Designing a nanobody against a DUF6907 domain protein from Nocardioides

The surface covered by the nanobody had two parts. One was a polar stretch of loops and a short helix, rich in charged side chains. The other was a group of strands bearing mostly small hydrophobic residues. The target was a DUF6907 domain-containing protein from Nocardioides, possibly a single domain of it. Every structure and outcome described here was computed, not measured.

Target sequence: MGSRHGQHDPAHAPTWLTAPCPPWCTRSHREQDHPEDRRHQDDGTVVPVVLGRVEPGRLGYLAQAGEVVVQRIRDLPPGAPTWLVIAESERARTPLVLSEESAARLRSALPEPT

Starting nanobody sequence: EVQLVESGGGLVQAGGFLRLSCELRGSTISGYALAWFRQAPGKEREFVAGMDNRTYYAEFVKGRFTISRDNAKSTVYLQMSSLKPEDTAIYFCARGRLFIPTAHLLIADYWGRGTQVTVSS

This is the structural model for those sequences.
Amino acid sequence: MGSRHGQHDPAHAPTWLTAPCPPWCTRSHREQDHPEDRRHQDDGTVVPVVLGRVEPGRLGYLAQAGEVVVQRIRDLPPGAPTWLVIAESERARTPLVLSEESAARLRSALPEPT
Amino acid sequence: EVQLVESGGGLVQAGGFLRLSCELRGSTISGYALAWFRQAPGKEREFVAGMDNRTYYAEFVKGRFTISRDNAKSTVYLQMSSLKPEDTAIYFCARGRLFIPTAHLLIADYWGRGTQVTVSS
């Protein structure tokens, strides 16, 4: 049982939080939280990237600076996996949401630069 | 069928107050992140304020706006005070399951049509 940074009151851990927060969880957990809001997540990590974009009427990719955000989420039900949400911060595109195992497979598949 | 309906916009003098409302029809708001964005003519849409079980604000807000919600009414609010001409924009509410605080990024699945706020000098 645990409470999060800045919201920790040693006497008042929420009754619905039956296991300690993962060390990466930054979400405040309070007794009055609605059941559908009860989950673990971090605030996300910003990764600067160069995105290749296709533009009509142009051959090849246009290189553009951008950001990718990576966030960890775990729902409360017993046995729930940790998900990694990978999203481009400047566009409202569907995020890539991977299990931890799949994220590891993706990392292993990335080739070395030549 | 989910619809987000903003209201409460209008014309107001600088220094004035407005309260925007966004009613989510056909949906509860529990388990969702909710946010307000704005878009001025000729500019990109920008984040104003958002909430999950915490609240988040763009830097330009500087304590002037407050986001809140009423789960029973499926409604999210933006209380605006100390309004400036620079706040003139169409204000949109949005809903999504995922909000990423470090980027003020809502992965939105539904957007409202917007409500106009005009702040005169």

Residues are numbered sequentially along each chain, without an antibody numbering scheme. At the start, the binder's CDR1 met target H34 and D37, and its CDR2 lay along the loop around target R27. CDR3 reached target D43 and G44 and crossed the strands at V69, Q71 and V85. Each trial altered the best design so far, initially the starting nanobody.

The first trial combined P101H and L105Q in CDR3, where the proline had rested against target D43 and the leucine against target S89. The predicted verdict was greatly reduced binding, and both were discarded. No reliable bound arrangement emerged. Losing either the rigid proline or the hydrophobic leucine could have been responsible.

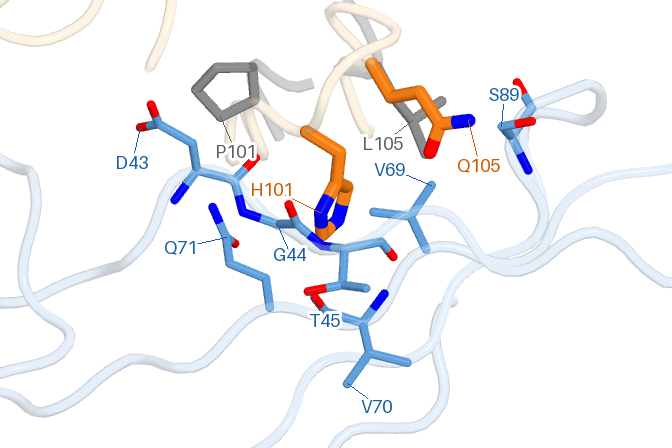
P101H and L105Q near target D43, V69 and S89, with old side chains in gray, new ones in orange and target residues in blue. Here and below, any dashes link polar atoms that lie close in one sampled model; only those that persist from model to model count as bonds in the text.

Trial 2 made R97Q in CDR3, at an arginine that only grazed target R39. Against the target, this made for an essentially unchanged binder in the prediction, and it was not kept. Glutamine grazed R39 too, suggesting that the charge mattered little here.

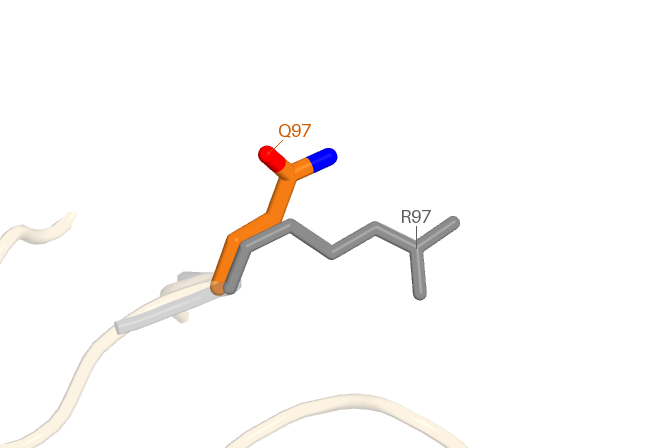
R97Q, with no target residue near enough to be drawn.

Trial 3 paired G31R in CDR1 with A103T in CDR3. The glycine backbone had hydrogen-bonded to target D37, while the alanine lay just within reach of target V69. When modeled, the pair appeared to impair binding severely and was dropped. The binder could not be placed with confidence. Both substitutions enlarged very small residues, so crowding at either site was plausible.

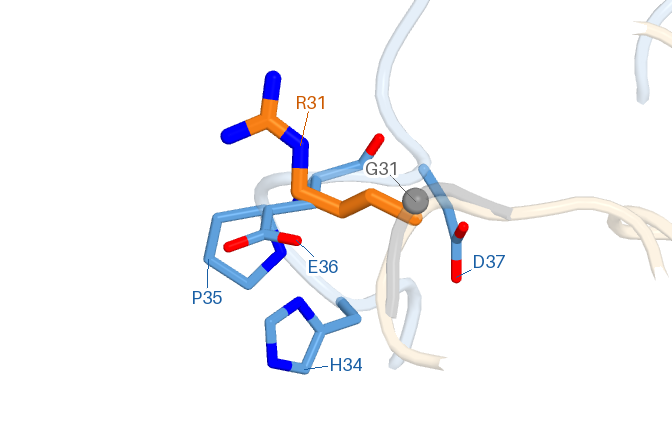
G31R beside target H34, E36 and D37.

Trial 4 changed that same alanine near target V69 on its own, with A103Y. The computed verdict was sharply reduced binding, so alanine stayed. Again there was no dependable complex. The alanine's light contact may have concealed a space too tight for an aromatic ring.

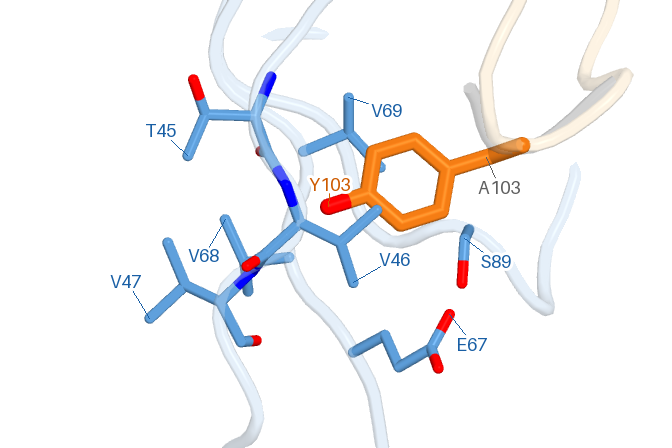
A103Y near target V46, E67 and V69.

Trial 5 made N53D and R54K in CDR2. The asparagine had lain against target R27 and hydrogen-bonded with target S28, R30 and D33. The arginine had touched target S28, hydrogen-bonded to the T26 backbone and formed a salt bridge with D43. Together the substitutions made for a better predicted binder, which became the best design so far. D53 kept the bonds to S28 and R30 and now also packed against S28, while K54 kept the bond to T26. The links to D33 and D43 disappeared, as did the packing of binder D52 on target R27, but binder R97 gained a salt bridge with target E36. An acid may have suited the neighborhood of target R27 and R30, although neither substitution could be credited alone.

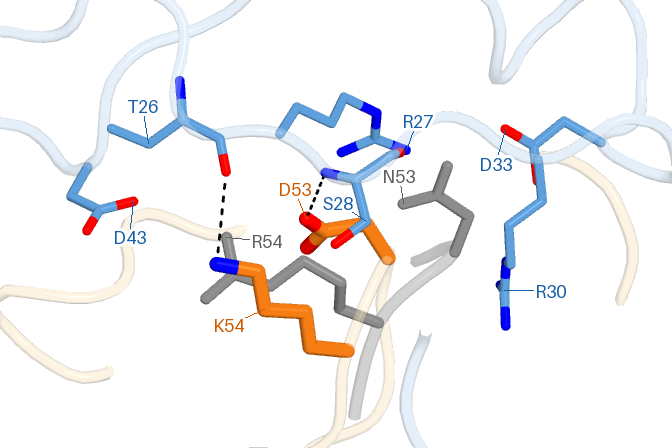
N53D and R54K along target T26, R27, S28 and R30.

Trial 6 combined D52Y, at a CDR2 aspartate salt-bridged to target R27, with P101V, at the proline against target D43. In the model, these appeared to impair binding greatly, and neither was retained. No credible binding position was found. A charge pair and a backbone constraint had been removed together, so their effects could not be separated.

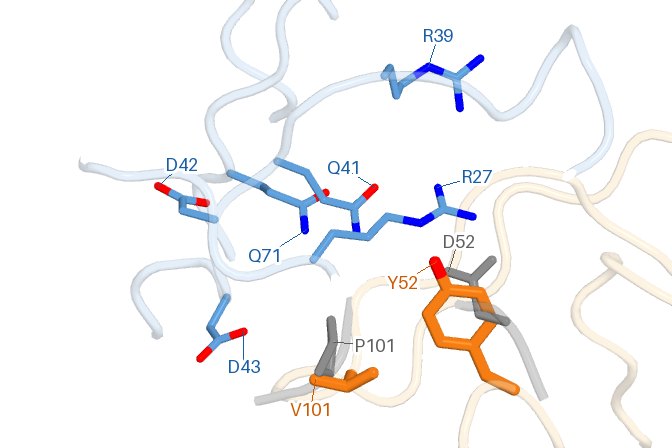
D52Y and P101V near target R27, R39, Q41 and D43.

Trial 7 made P101R alone, again replacing the proline that touched target D43. The predicted verdict was much weaker binding, and proline remained. Although arginine could in principle pair with that aspartate, no trustworthy complex formed. The proline ring may have been needed to hold CDR3 in shape.

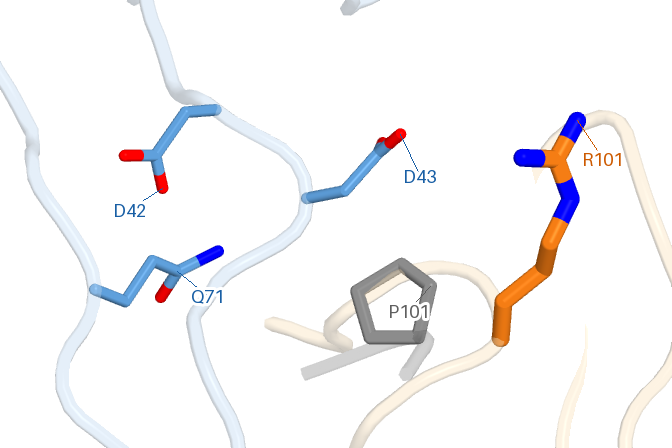
P101R beside target D42, D43 and Q71.

Trial 8 repeated P101R, next to target D43, and added S30R at a CDR1 serine that touched target H34. This made for a worse computed binder and was set aside, though the decline was less severe than with P101R alone. The binder's new R30 still touched H34. Its R101 formed a salt bridge and a backbone hydrogen bond with target D43 and also bonded to T26, but came close to the like charge of target R27. Binder D52 lost its salt bridge to R27, and binder R97 approached target R39. Repulsion and the lost charge pair may have outweighed the new bonds.

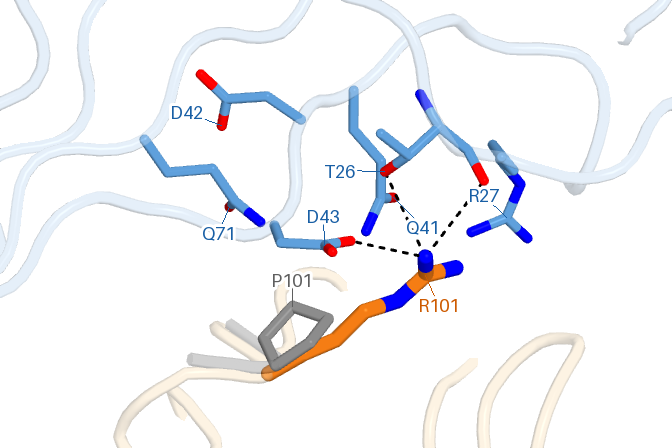
P101R among target T26, R27, Q41 and D43.

Trial 9 made A103S, where the alanine now lightly brushed target V46 and V69. Modeling suggested that it impaired binding drastically, and it was rejected. No convincing bound structure remained. The sparse contacts did not explain so large an effect from one hydroxyl group, but the results with serine and tyrosine would both fit a snug, nonpolar site.

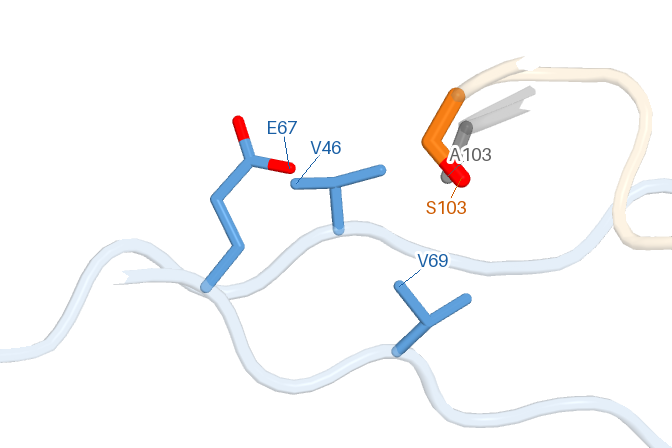
A103S near target V46, E67 and V69.

Trial 10 joined S30F in CDR1 with L98F in CDR3. The serine had touched target H34, and the leucine had sat on target I73 and V85. The computed verdict was improved binding, and both substitutions were carried forward. F30 lay against H34, while F98 kept the leucine's partners and extended to target P95. Binder R97 lost its salt bridge with target E36. The rings probably covered more surface, though the gain could not be divided between them.

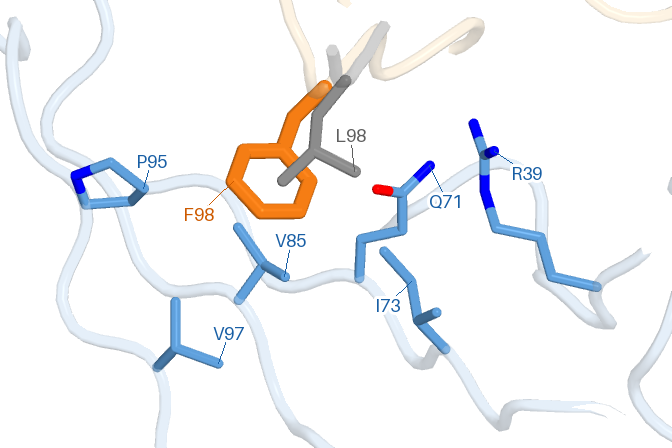
L98F among target I73, V85, P95 and V97.

Trial 11 made F99S in CDR3, at a phenylalanine whose backbone hydrogen-bonded to target Q71. Against the target, this made for a far worse predicted binder, so phenylalanine was retained. The complex could no longer be modeled reliably. Serine could offer the same backbone bond, so that contact did not explain the result. The ring may have supported the loop's conformation.

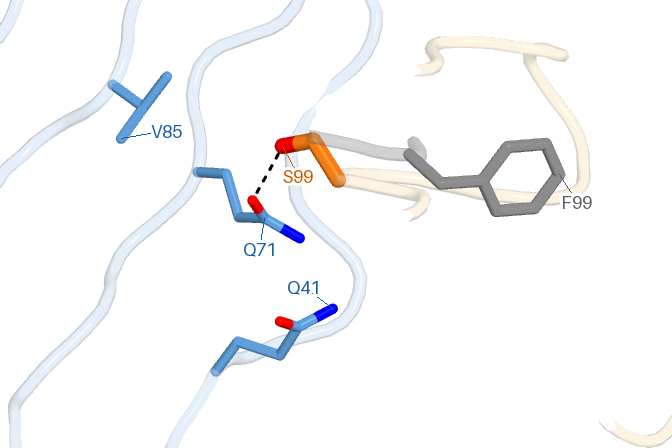
F99S near target Q41, Q71 and V85.

Trial 12 tested D52Y alone. By now the aspartate formed salt bridges with target R27 and R39 and a hydrogen bond with Q41. As modeled, the substitution appeared to impair binding and was not adopted. Tyrosine hydrogen-bonded to both arginines and lay against R27 and Q41. These neutral contacts were apparently a poor exchange for a negative charge between positive side chains.

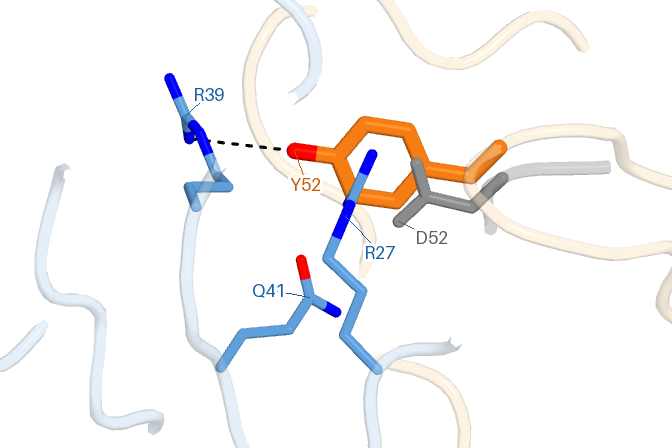
D52Y among target R27, R39 and Q41.

Trial 13 made L105R, at the CDR3 leucine resting on target V69 and S89. The predicted verdict was greatly reduced binding, and leucine stayed. The binder shifted on the target, R105 ended up near the positive charge of target R39, and binder D52 lost its salt bridge to that residue. Replacing a hydrophobic contact with a charge probably unseated the loop.

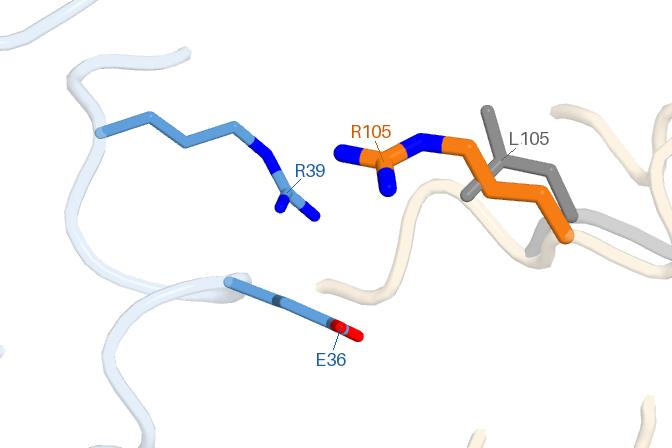
L105R with target E36 and R39.

Trial 14 combined D52E and D53P in CDR2. D52 had engaged target R27, R39 and Q41, while D53 had touched target R27 and S28 and hydrogen-bonded with S28 and R30. The pair made for a worse binder in the prediction and was discarded. E52 held R27 and Q41 but lost R39. P53 only touched R27, consistent with proline lacking both a polar side chain and a backbone NH. A salt bridge from binder framework R69 to target D37 returned, but apparently did not compensate.

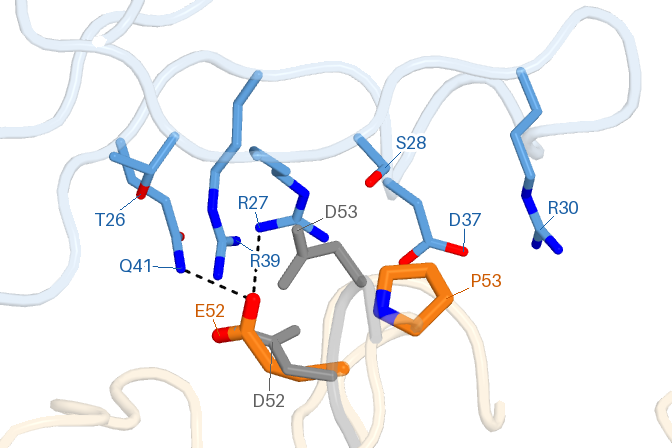
D52E and D53P near target R27, S28, R30, R39 and Q41.

Trial 15 restored asparagine with D53N, beside target R27, S28 and R30, and added I100V at a CDR3 isoleucine lying on target V69 and Q71. In the model these appeared to weaken binding, and neither was kept. Both new residues preserved their predecessors' contacts, but binder D52 lost its salt bridge to target R39. That loss, the missing charge at position 53 or the smaller side chain at 100 could each have contributed.

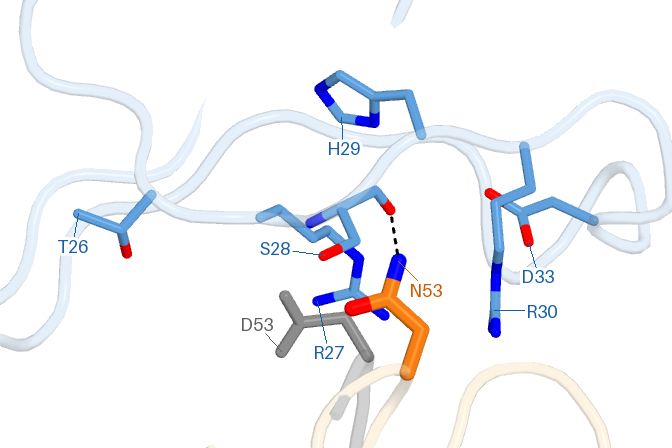
D53N along target R27, S28, R30 and D33.

Trial 16 made P101D, at the proline in contact with target D43. The computed verdict was severely reduced binding, so proline was kept. No reliable placement was obtained. Repulsion from D43 was possible, but arginine had also fared badly, making loss of the proline's shape the simpler shared explanation.

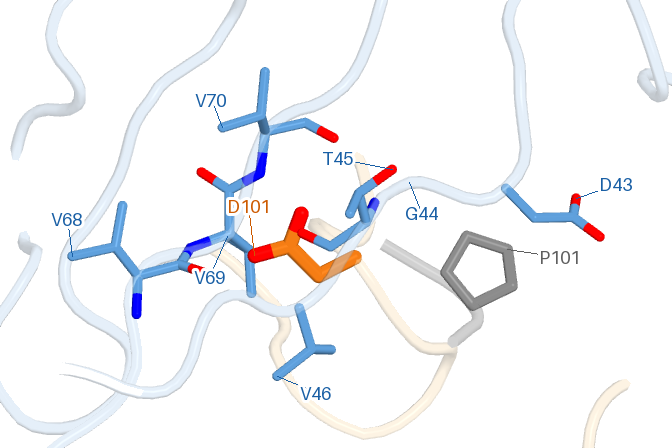
P101D near target D43, G44 and V69.

Trial 17 made Y32R in CDR1, where the tyrosine only skimmed target D37. This made for a binder predicted to be about the same, and it was not taken up. Arginine brushed target E36 and D37 without forming a salt bridge, suggesting that a nearby opposite charge was not enough.

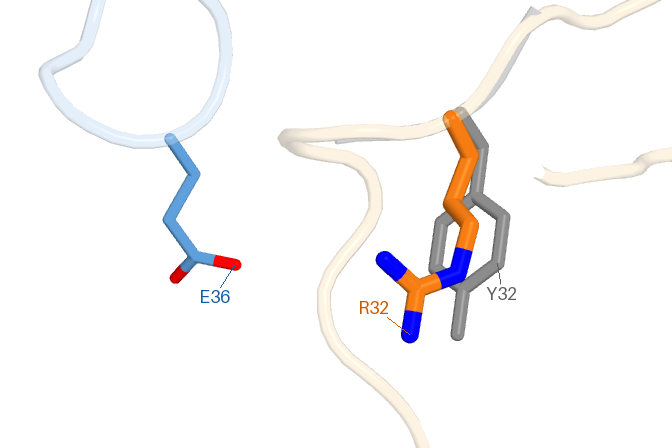
Y32R near target E36.

Trial 18 made F98W, at the CDR3 phenylalanine covering target I73, V85 and P95. When modeled, it appeared to enhance binding and was kept. Tryptophan lay on V85 and P95 but no longer touched I73. The contacts alone did not explain the gain, though the broader ring may have covered its remaining partners more fully.

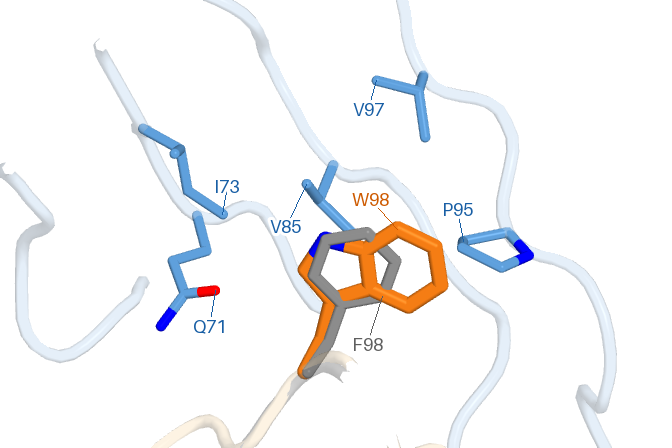
F98W among target I73, V85, P95 and V97.

That variant was the best design overall. It carried S30F, N53D, R54K and L98W, had a confidently modeled interface, and was predicted to bind far better than the starting nanobody.

Final nanobody sequence: EVQLVESGGGLVQAGGFLRLSCELRGSTIFGYALAWFRQAPGKEREFVAGMDDKTYYAEFVKGRFTISRDNAKSTVYLQMSSLKPEDTAIYFCARGRWFIPTAHLLIADYWGRGTQVTVSS

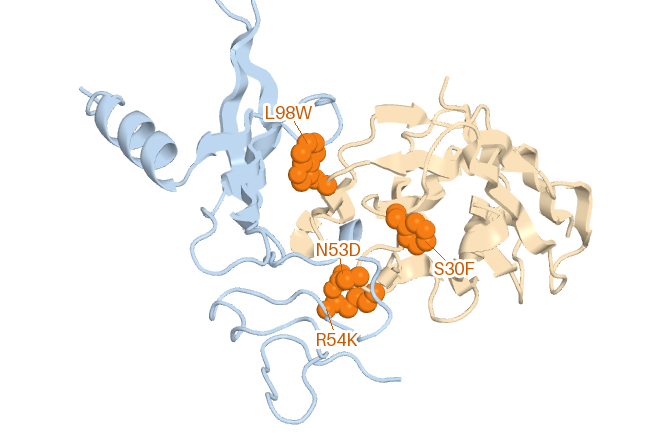
The final complex, with the target in pale blue, the binder in pale orange and side chains that differ from the start as orange spheres.

On the polar side of this target, the predictions favored aspartate at binder position 52, pairing with target R27 and R39. They also favored D53 with K54 along the target's T26 to R30 loop. On the strands, they favored a large aromatic at binder position 98 over target V85 and P95, with hydrophobic I100 and L105 against target V69. Phenylalanine at binder position 30, against target H34, was supported only in combination with L98F. Binder G31 bonded to target D37, T102 to D43 and G44, and I107 lay on A87, R93 and P95, though none was varied alone.

The predictions also favored keeping F99, P101 and A103 in the binder, even though their contacts looked modest. They argued against replacing the aromatic ring at 99 with a small polar residue, giving up proline at 101, adding bulk or polarity at 103, and introducing positive charge at 101 or 105, where it could end up beside the target's arginines.